# Mutating a minibinder against ClpS

The binder covers a helical stretch of ClpS, the ATP-dependent Clp protease adapter protein from Neisseriaceae. On this surface, hydrophobic side chains of valine and leucine lie among acidic glutamates and a histidine. The binder is a helical miniprotein of 76 residues.

Target sequence: MNNPTTRQDSDTLLQRQETPPLKRYGVFLLNDDYTTMEFVVEVLTEIFMLGEEQAVAVMLLVHHEGKGLCGTYTRDVAQTKQQQVMQRAKAQEFPLQCIVEEV

Starting binder sequence: MSEEEKEEERLERRLRIAGLAAIYEALYYAKVKGDLSEEERKAIRDVFEAILRFFRALGMLEAYKSARKAFEEFFQ

Predicted complex (target, then binder):
């Protein structure tokens, strides 16, 4: 009876989410049969700032699993990244799709 | 930069991406498969070694370092 309060004080910091951050959103690329490997790597390096080796790994994940995480951001940043991808894909006439999902 | 130099850089980038993709495909196969047979390990080693020679021969030093690191982590 006398231990719950004391234990609560010391155990509060063991919860790694003491102050939850703003909601986080993942930006994903979806697989298709027409967008080139090189364009996907370009998008990942230039819009999402991945190193080239990481970009190749993510591109292959998209190919193998249907979608791949490019980065995690606040909502406004994630939507901006999505728009940048869609604008580049449209300019090159690639059907590449980019989605935003809460994570 | 001349148009010829731009085309050469694009071709080199394509080759670098293809080589890295082959390495990461082999690693993906190993991850999904789990325990590898001796024949499978030998085949994957041969792929890594060929790609390392390829990167070195073409002077792609950063790709070489990345591929070598992946090779060492996979085979110890």
């Amino acid at each position: 009876m006398n231990n719950p309060t004391t234990r609560q004080d010391s155990d509060t910091l063991l919860q790694r989410q003491e102050t939850p951050p703003l909601k986080r959103y993942g930006v994903f690329l979806l697989n298709d049969d027409y967008t080139t490997m090189e364009f996907v790597v370009e998008v990942l390096t230039e819009i999402f700032m991945l190193g080239e080796e990481q970009a190749v790994a993510v591109m292959l994940l998209v190919h193998h699993e249907g979608k791949g995480l490019c980065g995690t951001y606040t909502r406004d940043v994630a939507q901006t990244k999505q728009q940048q991808v869609m604008q580049r894909a449209k300019a090159q006439e690639f059907p590449l799709q980019c989605i935003v999902e809460e994570v | 930069m001349s148009e010829e130099e731009k085309e050469e850089e694009r071709l080199e980038r394509r080759l670098r991406i293809a080589g890295l993709a082959a390495i990461y495909e082999a690693l993906y196969y190993a991850k999904v498969k789990g325990d590898l047979s001796e024949e499978e390990r030998k085949a994957i080693r041969d792929v890594f070694e060929a790609i390392l020679r390829f990167f070195r021969a073409l002077g792609m030093l950063e790709a070489y370092k990345s591929a070598r690191k992946a090779f060492e982590e996979f085979f110890q």

Every structure and binding outcome here comes from computation, and none has been measured. Each round mutates the running best and is compared with it.

At the start, the binder's helix 1 makes most of the contacts. Its R13 and R16 form salt bridges with the target's E52, while its I17, L20, Y24, E25 and Y28 run along the surface from the target's E38 and V41 to H64. From helix 3, the binder's S66 reaches the target's E53.

## Helix 1 along the target's H64 and V56

Round 1 makes E25D. The binder's E25 lies against the target's L60 and hydrogen-bonds to H64. With E25D, the binder is expected to bind about as tightly. Aspartate keeps both interactions, and the binder's Y24 picks up the target's A57. A shorter carboxylate side chain apparently reaches far enough in this design. The running best keeps E25.

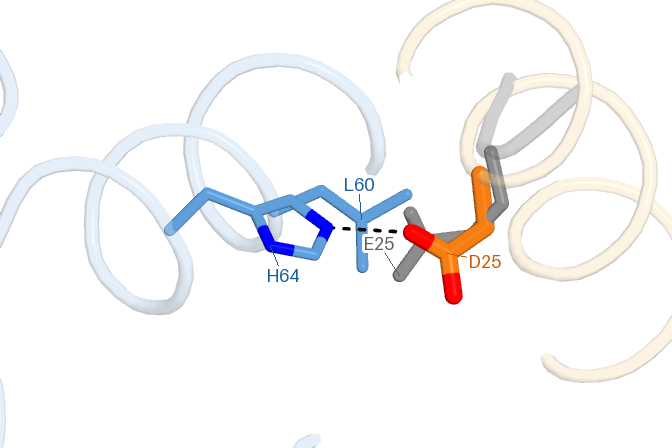
E25D beside the target's L60 and H64, with the old side chain in gray, the new one in orange and target residues in blue. Each close-up shows one of several predicted models, with close polar atoms joined by dashes; the text goes by what most predictions agree on, which may be fewer bonds.

Round 2 tries Y28F, removing the hydroxyl from a binder ring that rests on the target's H64. Predicted affinity stays near that of the running best. Phenylalanine meets H64 too, which suggests that the hydroxyl adds little to this contact. Y28 stays.

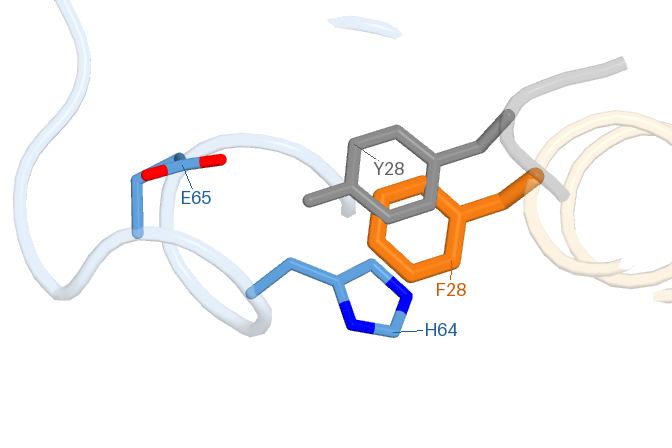
Y28F with the target's H64 and E65.

Round 3 makes L20W, where the binder's leucine touches the target's V56. Here, modelled binding gets better. Tryptophan covers the target's E53 as well as V56, and the binder's Y24 trades its contact with V56 for one with A57. The broad indole ring probably buries more surface, since even a glutamate offers nonpolar carbons along its stem. L20W joins the running best.

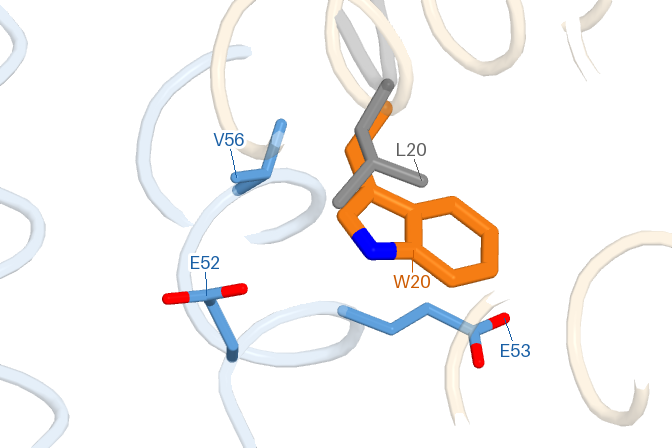
L20W with the target's E52, E53 and V56.

Round 4 tries Y28V, replacing the binder's ring at the target's H64 with a small branched side chain. The binder is now predicted to bind less readily. Valine makes no lasting contact with the target and seems too short to reach the histidine. The binder's R14 and I17 gain contact with the target's E38, and its Y24 with L60, but these evidently do not compensate. The mutation is dropped.

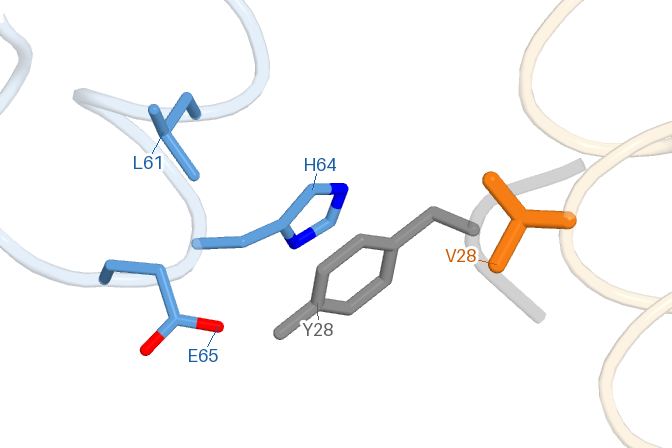
Y28V with the target's L61, H64 and E65.

Round 5 changes the same tyrosine, which leans on the target's H64, to a small polar residue. With Y28S, the binder is expected to bind less tightly. Serine also loses touch with the target. It has a hydroxyl but no ring, the reverse of phenylalanine, so the ring looks like the useful part of tyrosine. Y28 stays.

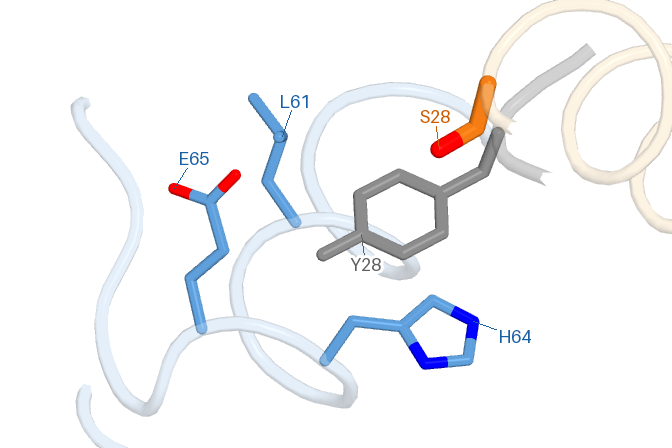
Y28S with the target's L61, H64 and E65.

## The target-facing side of helix 1

Round 6 combines I17S, Y28F and K31R. In the running best, the binder's I17 sits against the target's V41 and V56, Y28 meets H64, and K31 only grazes E65. Predicted affinity falls far below that of the running best. The binder has no reliable placement on the target, so its new contacts cannot be read. Since Y28F was tolerated earlier, the loss of isoleucine's hydrophobic bulk is a reasonable suspect, but this round does not isolate it. None of the mutations is kept.

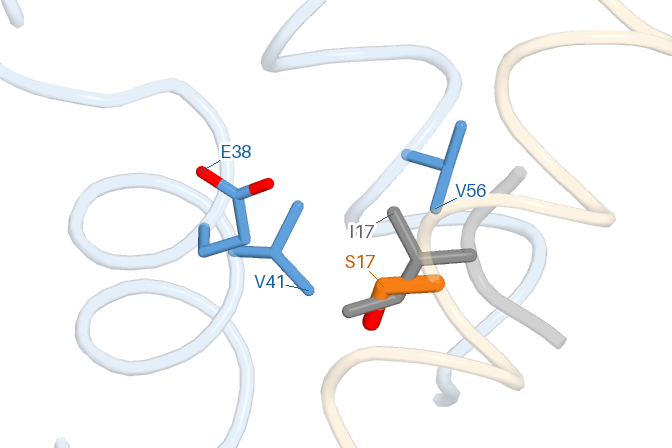
I17S with the target's E38, V41 and V56.

Round 7 makes A21G, removing a binder methyl group that lightly brushes the target's M37, V56 and L60. Modelled binding stays about where it was. Glycine remains in faint contact with V56 and L60, so the methyl probably contributes little. The running best keeps A21.

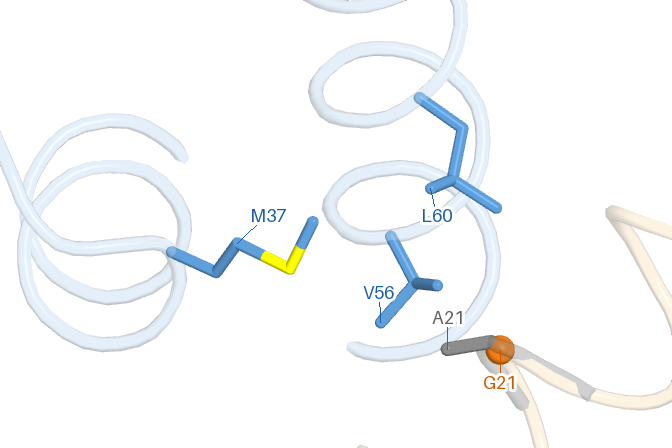
A21G with the target's M37, V56 and L60.

Round 8 tries R16D, reversing the charge of a binder residue that forms a salt bridge with the target's E52. The binder is now predicted to bind far less readily, and the model cannot place it with confidence. The likely reason is electrostatic: an attraction is removed, and a negative charge is set near a glutamate. R16 stays.

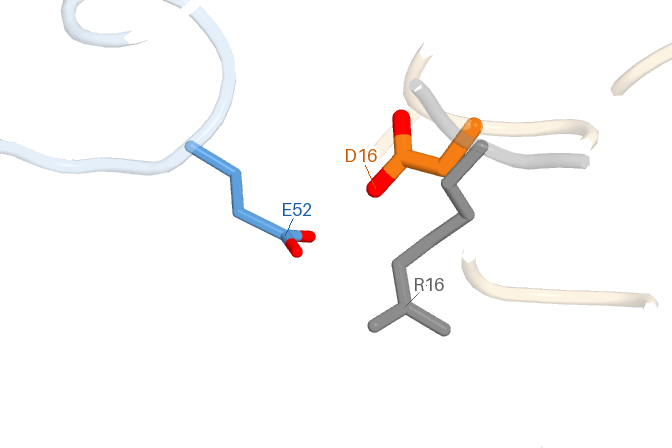
R16D with the target's E52.

Round 9 changes the binder's tryptophan, which lies across the target's E53 and V56. With W20D, the binder is expected to bind much less tightly. No dependable bound arrangement emerges. Aspartate probably fails in two ways, offering little nonpolar surface to V56 and bringing a like charge toward E53. The order at this position, tryptophan ahead of leucine and aspartate far behind, fits a preference for hydrophobic bulk. W20 stays.

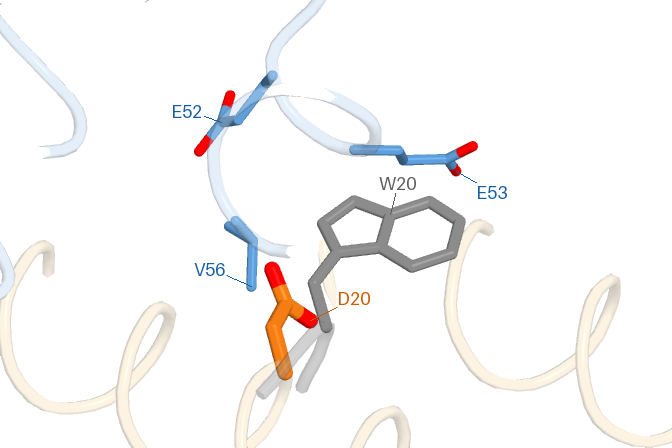
W20D with the target's E52, E53 and V56.

Round 10 combines A21R, E25R and Y28L. The binder's A21 skims the target's M37, V56 and L60, its E25 touches L60 and H64 and hydrogen-bonds to the latter, and its Y28 rests on H64. Predicted affinity drops sharply, and the binder's position becomes uncertain. Arginines may be hard to accommodate beside this largely nonpolar patch, and both residues that hold H64 change at once. The blame cannot be assigned to any one mutation, and all are dropped.

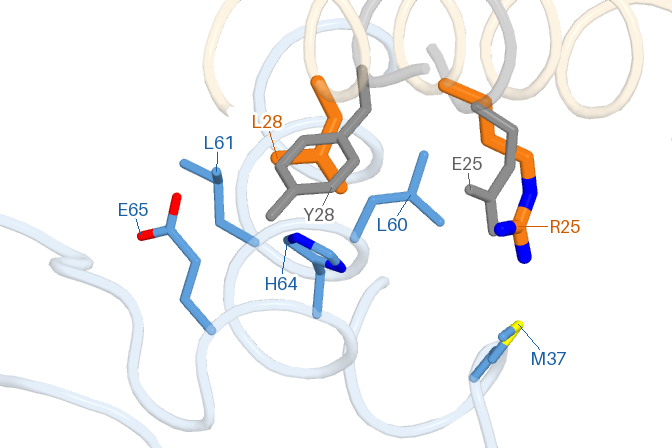
E25R and Y28L with the target's M37, L60, L61, H64 and E65.

Round 11 makes Y28L alone, again replacing the binder's ring at the target's H64. Modelled binding gets worse, though less drastically than with the arginines present. The complex is too uncertain to show where leucine sits. With phenylalanine tolerated and valine, serine and leucine all predicted to weaken binding, the histidine seems to favor a flat aromatic partner over hydrophobicity alone. Y28 stays.

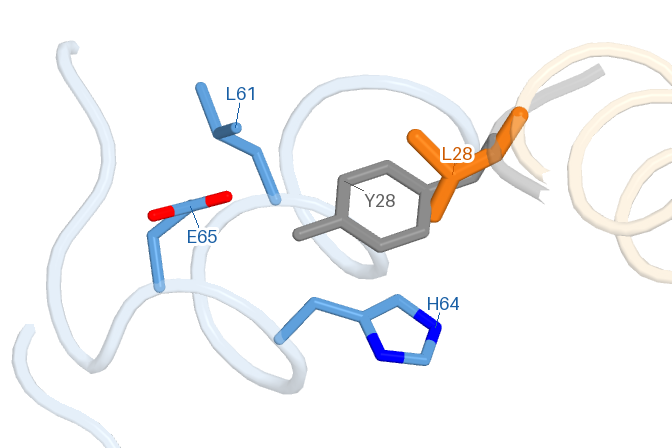
Y28L with the target's L61, H64 and E65.

## Between the target's E53 and H64

Round 12 combines Y24H, E25I and K31R. The binder's Y24 hydrogen-bonds to the target's E53 and lies against E53 and A57. Its E25 touches L60 and H64, with a hydrogen bond to H64, and its K31 just reaches E65. The binder is now predicted to bind less readily, with no trustworthy pose to inspect. Histidine is smaller and more polar than tyrosine, and isoleucine's side chain cannot hydrogen-bond. Either could matter, but their effects cannot be separated from each other or from K31R. None is kept.

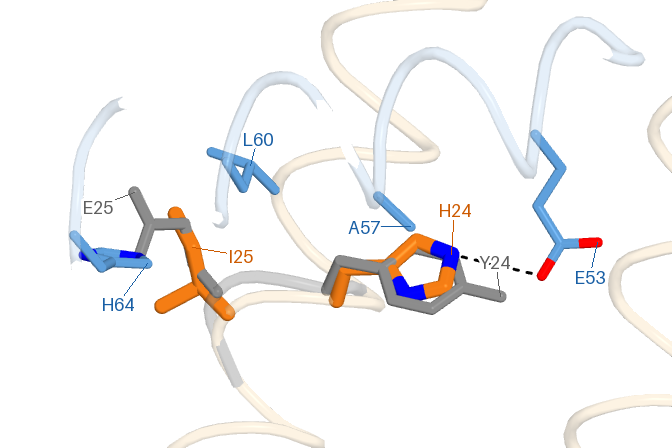
Y24H and E25I with the target's E53, A57, L60 and H64.

Round 13 makes Y24F, removing the hydroxyl from the binder tyrosine that touches the target's E53 and A57 and hydrogen-bonds to E53. With Y24F, the binder is expected to bind more tightly. The hydrogen bond is gone, but the ring keeps E53 and A57 and adds V56, while the binder's R14 comes against the target's E38. Freed of the hydroxyl, the ring may settle better onto the nonpolar surface. A hydrogen bond at an interface is not always a net gain, because both partners must give up bonds to water. Y24F enters the running best.

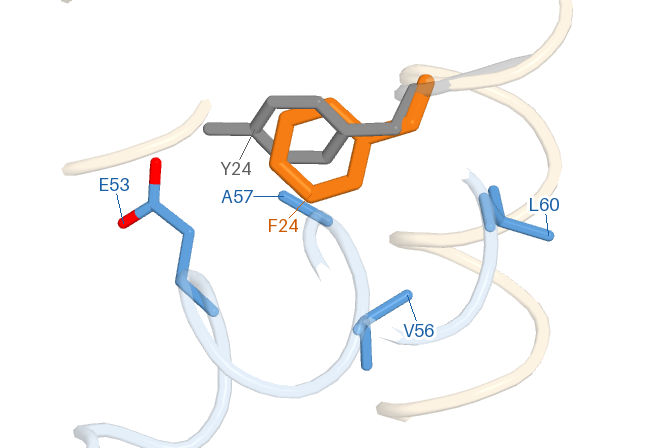
Y24F with the target's E53, V56, A57 and L60.

Round 14 combines E12L, E25A and A57S. The binder's E12 and its own A57, in helix 2, have no consistent contact with the target, whereas E25 touches the target's L60 and H64 and hydrogen-bonds to H64. Predicted affinity is lower than that of the running best. The binder's L12 and S57 remain off the interface, and A25 only brushes L60. Losing the hold on H64 is the likeliest cause, although the other mutations could affect the binder's fold. All are dropped.

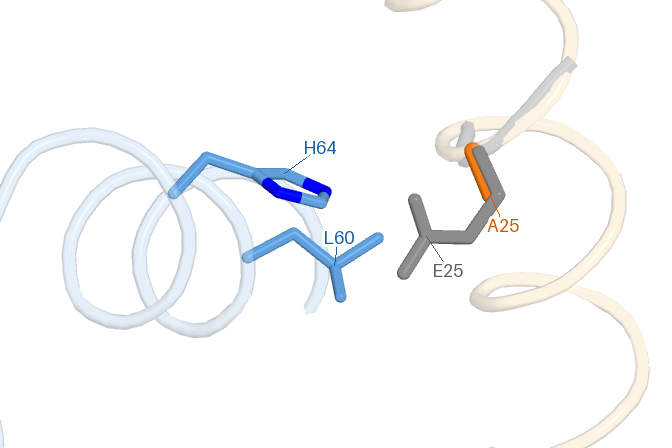
E25A with the target's L60 and H64.

Round 15 returns to E25D, now in a binder carrying W20 and F24. The glutamate lies against the target's L60 and H64 as well as hydrogen-bonding to H64. This time, modelled binding gets worse. Aspartate keeps L60 and the hydrogen bond but no longer nestles against H64, while the binder's R16 gains closer contact with the target's E52. In round 1, glutamate had no such packing with H64 to lose, which may explain the difference. A mutation that is neutral in one design can be costly in another. E25 stays.

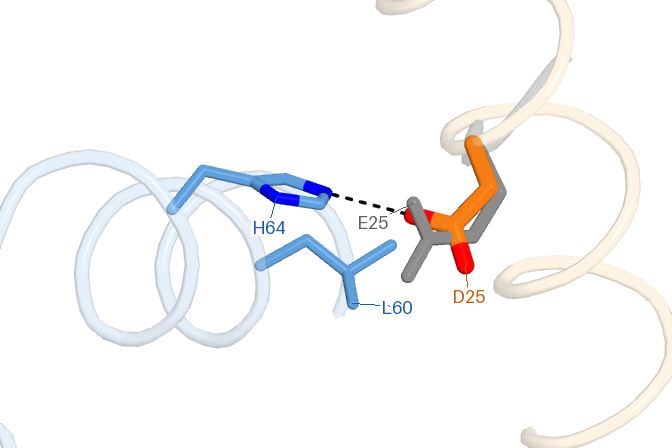
E25D with the target's L60 and H64.

## Helix 3, a loop and the middle of helix 1

Round 16 makes A70K in helix 3, where the binder's alanine has no regular contact with the target. The binder is now predicted to bind more readily. Lysine reaches the target's E53, lies along it and forms a salt bridge. A long, positive side chain probably helps by spanning a gap that alanine cannot and pairing with the acid on the other side. A70K is carried forward.

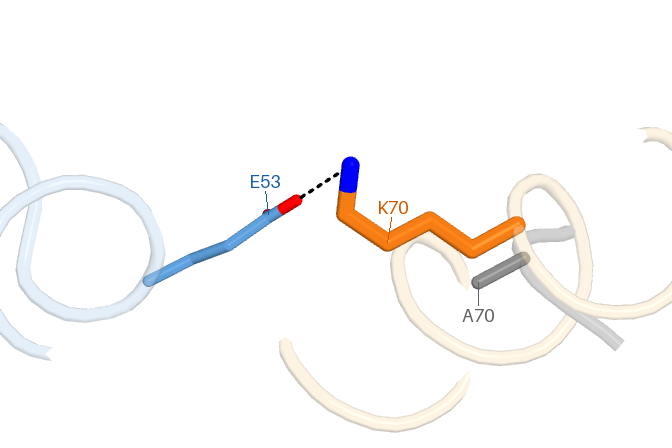
A70K with the target's E53.

Round 17 combines R14S, A21I and K70R. The binder's R14 only grazes the target's E38, its A21 skims M37, V56 and L60, and its K70 lies along E53 in a salt bridge. With these mutations, the binder is expected to bind more tightly. S14 is clear of the target, I21 reaches the target's M59, and R70 keeps the salt bridge without lysine's close packing. Elsewhere, the binder's F24 gains the target's L60, and its Y28 loses a contact with L61. Isoleucine may fill hydrophobic space that alanine and glycine leave empty, but the gain belongs to the set as a whole. All three join the running best.

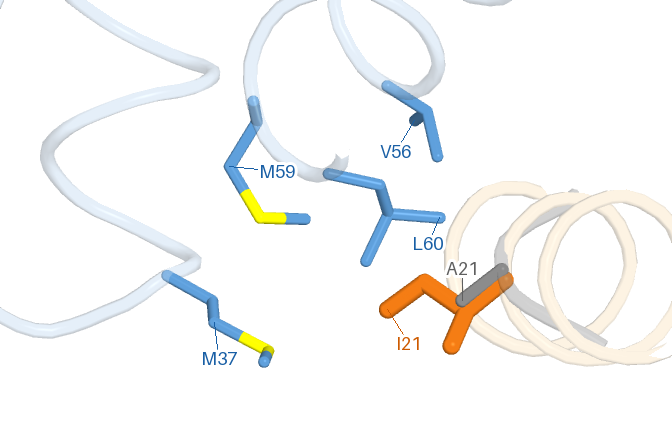
A21I with the target's M37, V56, M59 and L60.

Round 18 tries D35E in a binder loop, where the aspartate makes no sustained contact with the target. Predicted affinity is essentially retained. Glutamate also stays off the interface, as seems reasonable for a conservative change at this distance. A hydrogen bond appears between the binder's Y28 and the target's E65, without evident benefit. The running best keeps D35.

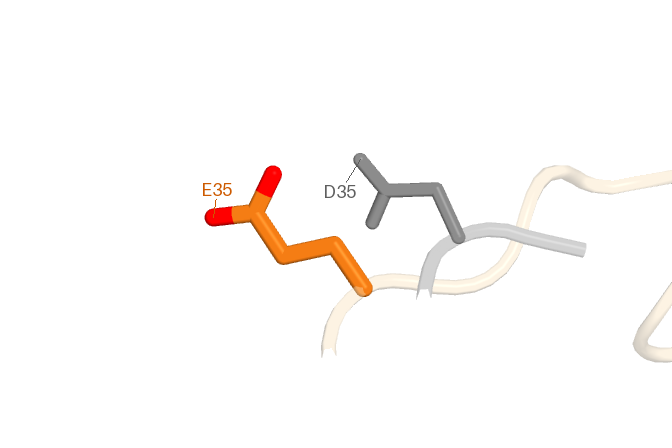
D35E, with no target residue close enough to be drawn.

Round 19 makes F24P, replacing the binder ring that covers the target's E53, V56, A57 and L60. Modelled binding gets far worse, and no convincing pose is found. Proline removes the aromatic surface and lacks the backbone NH that a helix needs for hydrogen bonding, so it probably also distorts helix 1. F24 stays.

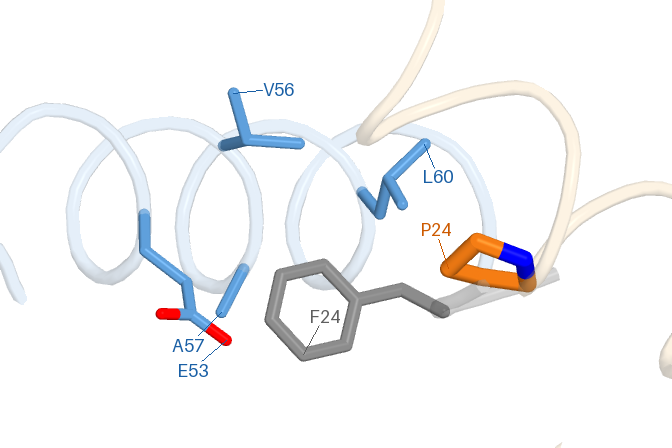
F24P with the target's E53, V56, A57 and L60.

## The whole interface

The best design overall comes from round 17 and differs from the start by R14S, L20W, A21I, Y24F and A70R. It is predicted to bind far better than the starting binder, and its interface is modelled with confidence.

Final binder sequence: MSEEEKEEERLERSLRIAGWIAIFEALYYAKVKGDLSEEERKAIRDVFEAILRFFRALGMLEAYKSARKRFEEFFQ

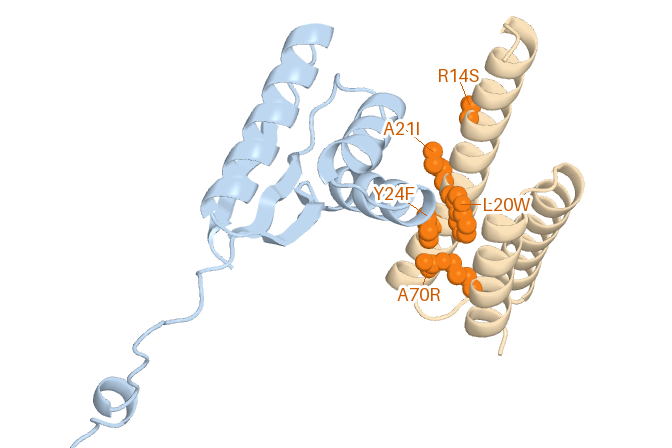
The final complex, with the target in pale blue, the binder in pale orange and the side chains that differ from the start as orange spheres.

Against this surface of ClpS, the predictions favor a hydrophobic center on an unbroken helix. Binder position 20 does best with tryptophan over the target's E53 and V56, and position 24 with phenylalanine over E53, V56, A57 and L60. Isoleucines at 17 and 21 extend this center to the target's V41 and M59, though neither is tested by a mutation of its own.

The target's acidic residues favor positive partners. The binder's R13 and R16 pair with E52, and lysine or arginine at position 70 pairs with E53, which also takes a hydrogen bond from the binder's S66. At the target's H64, the predictions favor glutamate at binder position 25 and an aromatic ring, tyrosine or phenylalanine, at 28.

The changes they disfavor are aspartate at binder positions 16 or 20, proline at 24, a shorter side chain at 25 once it lies against H64, and the loss of the ring at 28.